Student: The target is proteic killer suppression protein: MEISFGDARLCAVFNSFRLLCNSYGRDVAHSIIIRMGVLAAAPSLVTVPRKPPISLKAEEGTYSVTLARARRLRFQPWEKGNSASIELEKITAIEIIGVEA

The starting design is a nanobody: QVQLVESGGGLVQAGGSLRLSCAASRYLFGFGPRAWFRRAPGKEREFVAAIGLSDGSTYYADSVKGRFTISRDHAKNTVSLQMNSLRPEDTAVYYCAIGRDVRLAGDEGGYNYWGQGTRVTVSA

Backbone model:
């Protein structure tokens, strides 16, 4: 999938393992690299596993996947759909919102 | 959709300078090079310069080495081309592009997103 960021700082951090470690610690940073790899390689959200350890979840028009230390990576589609979740197969471009507790 | 908007083109005398700028509408993950290409009237579009996003490596066509400098401003999501010692042969429409692989930096086919172009005219 195509992946973007809402601002310059988040983009800079996510494109540098050193900055990811400084921001989130080594374990979370390593899990971010793995999940970003999964999301980048997936043609659409339908191919992203909903089972552990990735555990894709949908919440109010946004989505998340599991990171280390019970954190989650949150993101949203580039194009807003209805308030209701629709076909994951049609979601081919996403924007990273951030890392949550 | 990613939009690229070039600016800074215009008319300049030979030996003069111009600075082109290109702004992108989204901060993209995993895209490598930002580049400038140009198209002179009646000619194919040709590579001018590229800069790698992660390591800042720069690449130049032989015809512009030592005269042109590519740079980026990550905070403004822009790439710039400082053009010095301009010649009439530099007259062209200049296009900004974003690609995925710095190893294809000189290859037009290595770029996924393109701007509309800005005209540069260098008078004798």
């Amino acid at each position: 999938m195509e992946i973007s960021f809402g601002d310059a700082r988040l983009c800079a951090v996510f494109n540098s393992f050193r900055l990811l470690c400084n921001s989130y610690g080594r374990d979370v940073a390593h899990s971010i690299i793995i999940r970003m790899g999964v999301l980048a390689a997936a043609p659409s959200l339908v191919t992203v596993p909903r089972k552990p350890p990735i555990s894709l979840k949908a919440e109010e028009g946004t989505y998340s996947v599991t990171l280390a230390r019970a954190r989650r990576l949150r993101f949203q589609p580039w194009e807003k759909g209805n308030s209701a979740s629709i076909e994951l197969e049609k979601i081919t471009a996403i924007e990273i919102i951030g890392v949550e507790a | 959709q990613v939009q690229l908007v070039e600016s800074g083109g215009g008319l300049v005398q030979a030996g003069g300078s111009l600075r082109l700028s290109c702004a992108a509408s989204r901060y993209l993950f995993g895209f490598g090079p930002r580049a400038w290409f140009r198209r002179a009237p009646g000619k194919e579009r040709e590579f001018v310069a590229a800069i790698g996003l992660s390591d800042g490596s720069t690449y130049y066509a032989d015809s512009v080495k030592g005269r042109f400098t590519i740079s980026r401003d990550h905070a403004k999501n822009t790439v710039s081309l400082q053009m010095n010692s301009l010649r009439p042969e530099d007259t062209a429409v200049y296009y900004c592009a974003i690609g995925r692989d710095v190893r294809l930096a000189g290859d037009e086919g290595g770029y996924n997103y393109w701007g509309q172009g800005t005209r540069v005219t260098v008078s004798a």

How does it sit on the target?

Tutor: All structures and binding effects here are computed rather than measured, and may be mistaken. Numbering runs sequentially along each chain.

CDR1 makes most of the contact. Its Y27 and F29 form backbone hydrogen bonds with target F5 and I3, respectively. Y27 also lies against target D7, A8 and C11, and F29 against target I3, F5, N15 and M36. The backbone of binder G30 hydrogen-bonds to target N15.

Binder V2, R26 and L28 gather around target W78, with R26 also touching target S4 and forming a salt bridge with target E95. From CDR3, R100 makes a salt bridge and Y113 a hydrogen bond to target E2.

Student: True or false: F29M/R100G would boost the binder's affinity.

Tutor: False; predicted affinity drops sharply, and no reliable pose emerges. Methionine replaces the ring against target I3, F5 and M36, while glycine removes the charge paired with target E2. Either loss could be responsible.

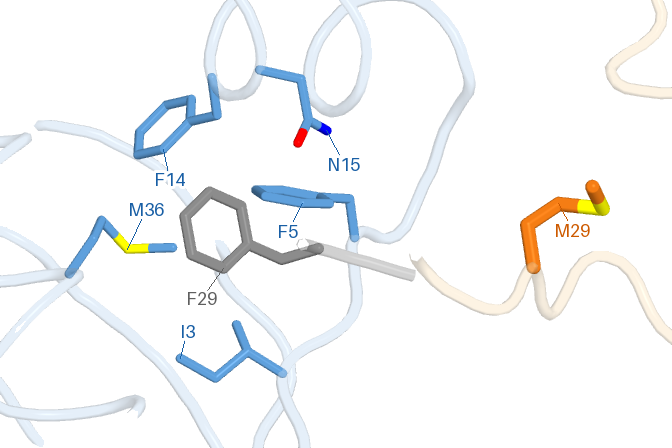
F29M is laid onto the earlier pose near target I3, F5 and M36, with the old side chain gray, the new one orange and target residues blue. Only one of the repeated predictions is pictured each time, with dashes for its possible hydrogen bonds; the discussion ignores those that don't recur across predictions.

Student: Could you say whether F29Y/D107L is favourable for binding?

Tutor: Yes, it is predicted to be favourable, and becomes the working design. Y29 keeps the backbone bond and the packing against target I3, F5 and M36, though it no longer touches target N15. Position 107 in CDR3 has no lasting contact before or after. That suggests the tyrosine helps, but the changes aren't separated.

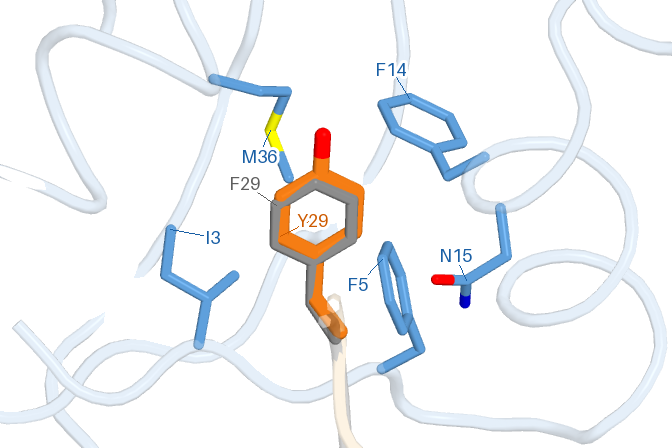
F29Y is shown among target I3, F5, F14, N15 and M36.

Student: Good or bad for binding: R26M?

Tutor: Very bad, by prediction. In the working design, R26 rests against target S4 and W78; with methionine, the binder can't be placed with confidence. Methionine is long but neutral, so arginine's charged tip may matter beside the tryptophan ring and the target's acidic E95.

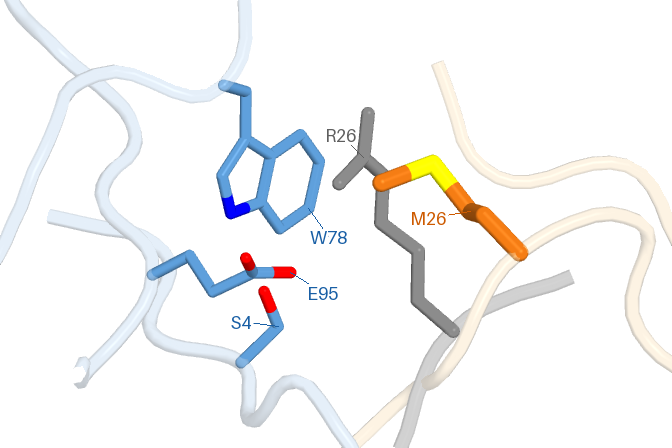
R26M is laid onto the earlier pose beside target S4, W78 and E95.

Student: Where does L28D/Y29F/F31I land relative to the working design?

Tutor: Far below it in predicted binding, with no dependable pose. Aspartate puts a charge where leucine touched target W78, plausibly a poor exchange. However, Y29 also loses its hydroxyl, and F31, though without steady target contact, might help shape CDR1.

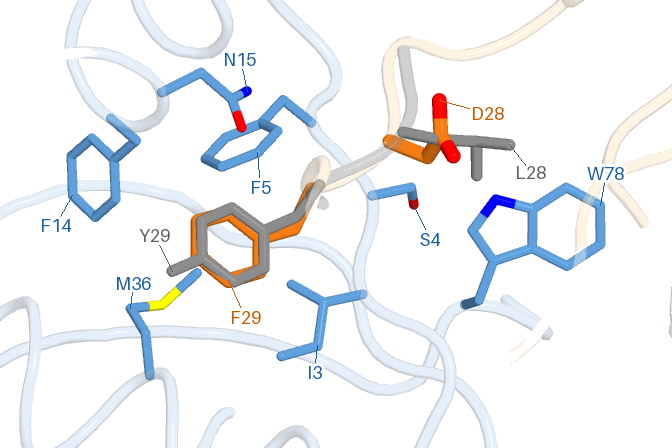
Y29F and L28D are shown with target I3, F5, M36 and W78.

Student: True or false: Y27L/Y29F would raise affinity.

Tutor: False; modelled affinity falls a long way. Both positions keep their backbone bonds and packing partners, but their neighbours shift. Binder V2 and L28 leave target W78, while R26 gains polar contacts with target E2 and S4, and the L28 backbone with target N15. These apparently don't compensate for the altered packing.

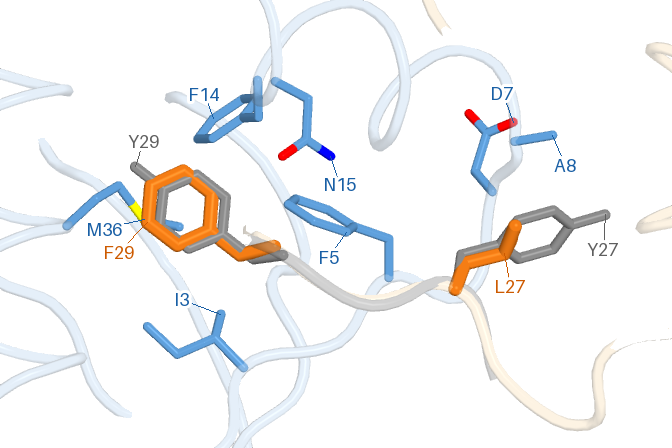
Y27L and Y29F are shown with target I3, F5, D7, A8 and M36.

Student: Is R26M/Y27I favourable?

Tutor: No, it is predicted to be strongly unfavourable, and has no trustworthy pose. It removes the arginine beside target W78 and the ring against target D7, A8 and C11. R26M was very damaging alone, so this says little about isoleucine.

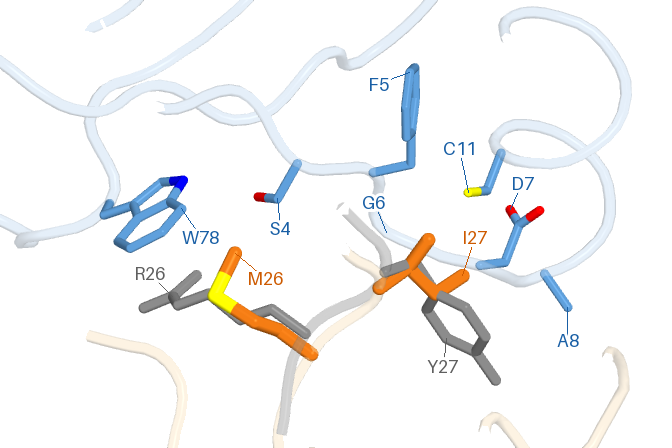
Y27I and R26M are laid onto the earlier pose near target D7, A8, C11 and W78.

Student: Good or bad for binding: Y29S/L107E?

Tutor: Bad, by a wide computed margin. Serine keeps the backbone bond and touches target I3 and F5, but falls short of M36, which binder F31 now contacts. Framework H74 loses the contacts it has with target A8 and C11 in the working design. Position 107 still makes no steady contact, so losing the ring seems the likelier cause.

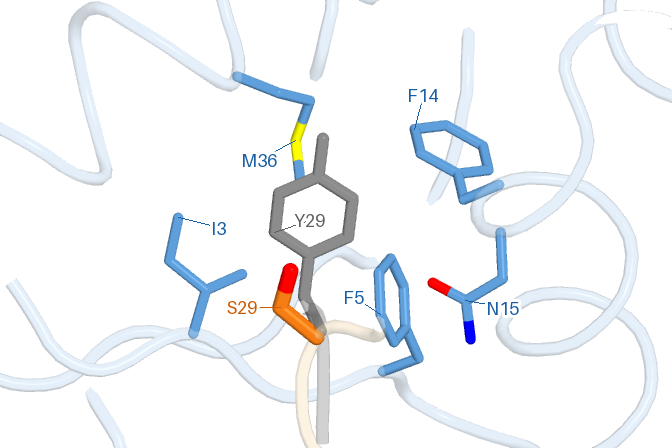
Y29S is shown among target I3, F5, F14, N15 and M36.

Student: Where does G32R land relative to the working design?

Tutor: Above it in the predictions, so it is carried forward. Glycine made no lasting contact, whereas arginine reaches from CDR1 to form a salt bridge with target E2, joining binder R100. The added charge pairing seems to outweigh the loss of binder H74's contacts with target A8 and C11.

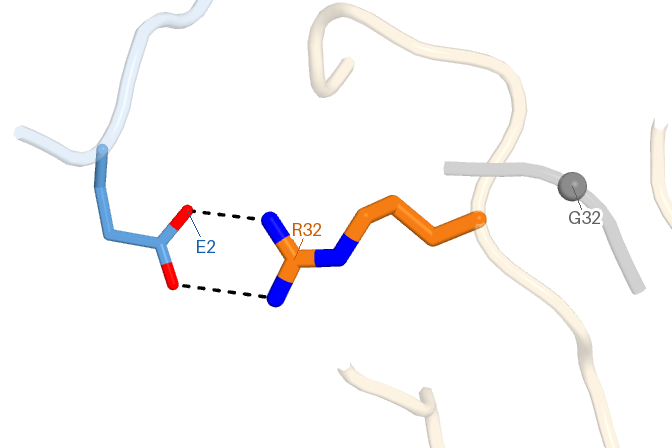
G32R is shown beside target E2.

Student: True or false: F31P/P33V/G52S would boost affinity.

Tutor: True, predicted affinity rises, and this becomes the working design. F31 had been touching target N15, but none of the new residues, in CDR1 or at 52 in CDR2, steadily contacts the target. Binder H74 regains its hydrogen bond to the backbone of target A8 and rests against A8 and C11. A change in loop shape might explain the gain, though no single change can be credited.

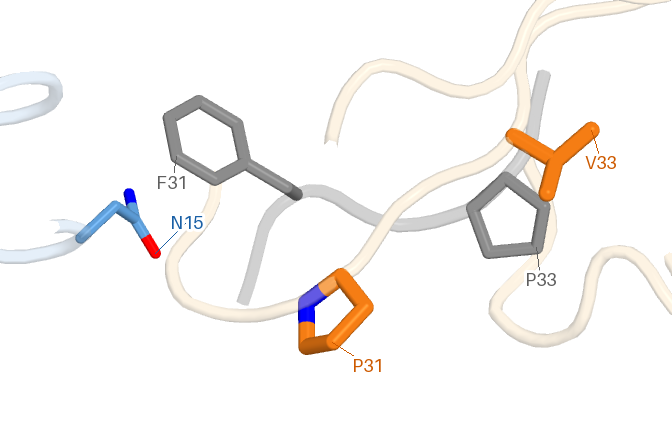
F31P and P33V are shown with target N15.

Student: Would L28H be a favourable change?

Tutor: No, it is expected to weaken binding greatly. Histidine still touches target W78 and adds a hydrogen bond to target E2 and a backbone bond to target N15, so the contacts don't explain the drop. Perhaps burying a polar ring in place of leucine costs more than those bonds return.

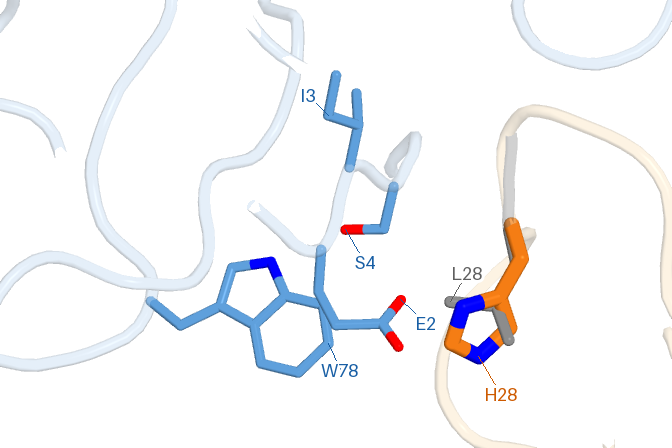
L28H is shown with target E2, I3, S4 and W78.

Student: Good or bad for binding: Y29F/R32D?

Tutor: Bad, though the predicted loss is less severe than with L28H. Aspartate gives up the salt bridge and carries the same charge as target E2. Phenylalanine keeps target I3, F5 and M36 but misses F14, which Y29 reaches in the working design. Both may contribute.

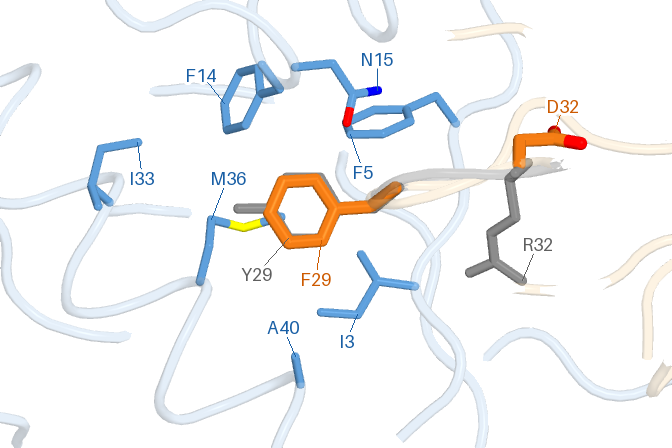
Y29F and R32D are shown with target I3, F5, F14 and M36.

Student: Where does G30A land?

Tutor: Far below the working design in modelled binding. The backbone bond to target N15 survives, so the contacts offer no explanation. Glycine may permit a backbone bend or a close approach that even a methyl group hinders.

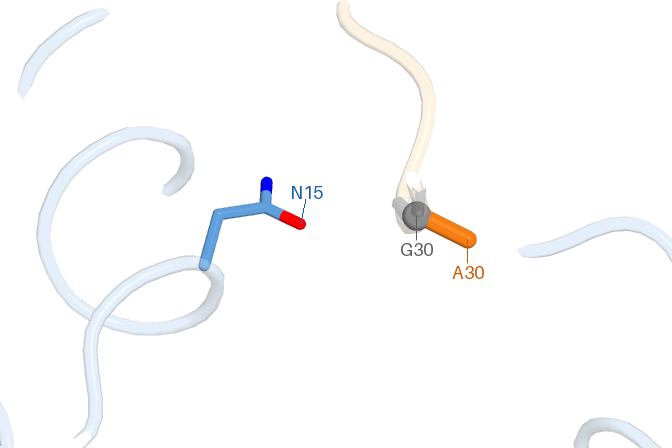
G30A is shown beside target N15.

Student: True or false: R26H/R100Y/Y113L would improve affinity.

Tutor: False; computed affinity falls steeply. Histidine stays against target S4 and W78 but loses the salt bridge to E95, and both CDR3 positions let go of target E2. Leaving these acidic residues with fewer partners is a likely cost.

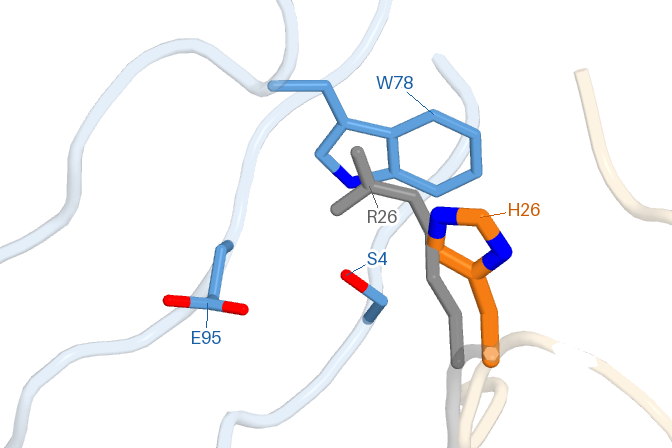
R26H is shown with target S4, W78 and E95.

Student: Could you say whether Y29F/G30N/R32H is favourable?

Tutor: No, the prediction is very unfavourable. F29 trades contact with target F14 for N15, and H32, mostly neutral, loses the salt bridge to target E2. N30 keeps the backbone bond to target N15, but G30A already suggests that a side chain is unwelcome there.

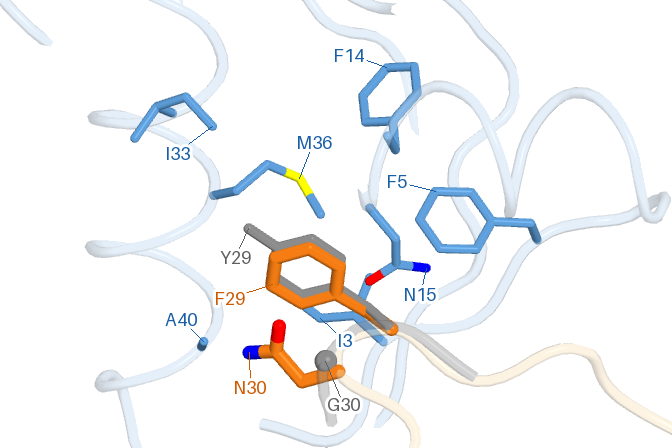
Y29F and G30N are shown with target I3, F5, F14, N15 and M36.

Student: Good or bad for binding: Y29F/G30Q?

Tutor: Very bad in the model, and the pose changes. F29 leaves target I3, F5, F14 and M36 for G6, D7, A8 and C11. Q30 makes a backbone bond to target F5, where glycine bonded to N15. The larger residue may not fit the earlier arrangement.

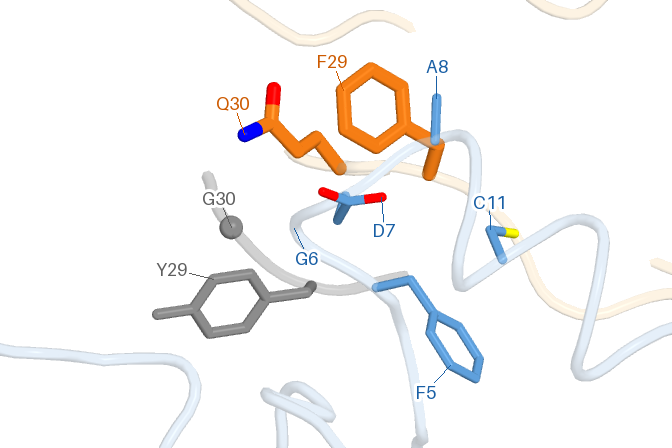
Y29F and G30Q are shown near target F5, G6, D7, A8 and C11, with the old binder laid onto the new pose.

Student: Where does L28H/G30Q/R32N land relative to the working design?

Tutor: Far below it in predicted binding, without a convincing pose. It repeats the costly L28H beside target W78, replaces the glycine at target N15 and removes a charge facing target E2. Their shares can't be separated.

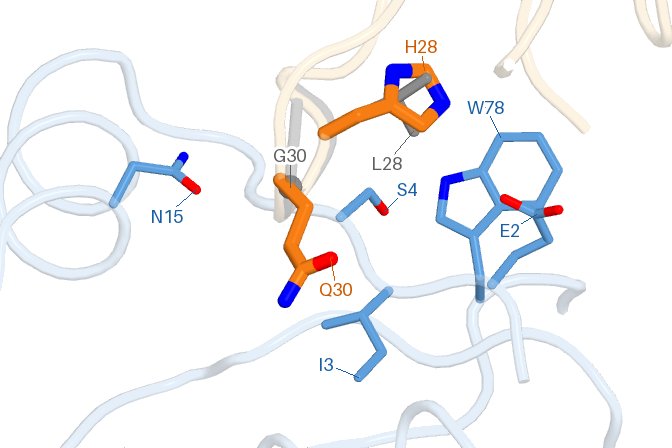
L28H and G30Q are shown with target E2, N15 and W78.

Student: True or false: R26E/R32K/Y113L would boost affinity.

Tutor: False; expected affinity drops heavily, and the binder's placement is uncertain. Glutamate at 26 could repel target E95, and leucine lacks the hydroxyl that Y113 offered target E2. Lysine preserves the charge at 32, but can't be judged in this company.

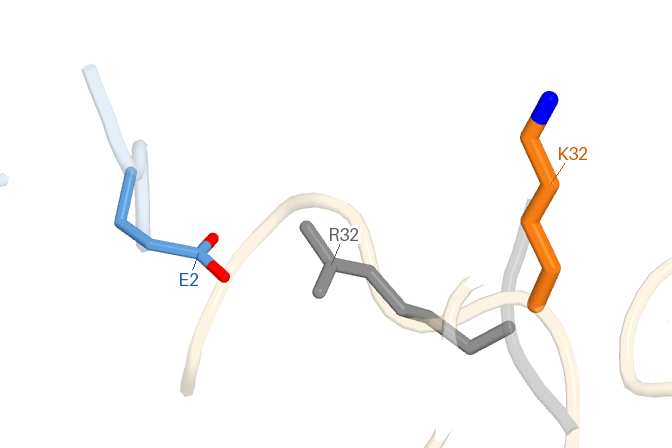
R32K is laid onto the earlier pose beside target E2.

Student: Which design comes out best overall?

Tutor: The one carrying F29Y/F31P/G32R/P33V/G52S/D107L. It is predicted to bind far better than the start, with a confidently modelled interface. Its sequence is: QVQLVESGGGLVQAGGSLRLSCAASRYLYGPRVRAWFRRAPGKEREFVAAISLSDGSTYYADSVKGRFTISRDHAKNTVSLQMNSLRPEDTAVYYCAIGRDVRLAGLEGGYNYWGQGTRVTVSA

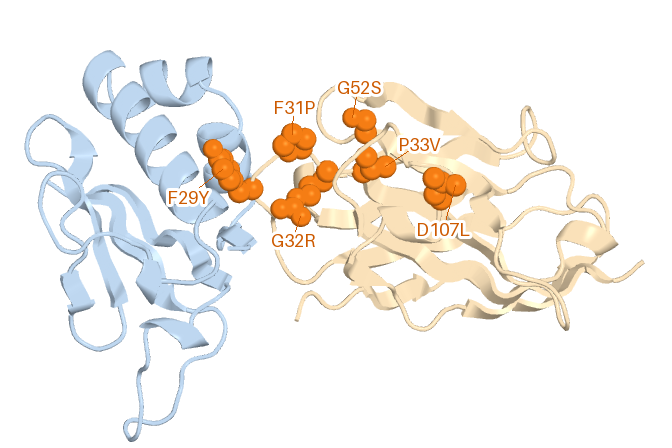
The whole final complex shows the target in pale blue and the binder in pale orange, with side chains that differ from the start as orange spheres.

Student: What does this target want from a binder?

Tutor: The predictions favour a CDR1 whose backbone pairs with target I3 and F5, with Y27 against target D7, A8 and C11, and Y29 against target I3, F5, F14 and M36. Tyrosine looks preferable at both, although neither was changed alone. Single changes support nonpolar leucine at 28 beside target W78, and glycine at 30 beside target N15.

Around that core, they favour positive charge: R26 by target W78 and E95, and R32 and R100 at target E2, assisted by Y113's hydrogen bond. Framework V2 and H74 add contacts at target W78 and A8, respectively.

They argue against neutralising or reversing those charges, shrinking 29, making 28 polar or adding a side chain at 30, even where hydrogen bonds are kept or gained.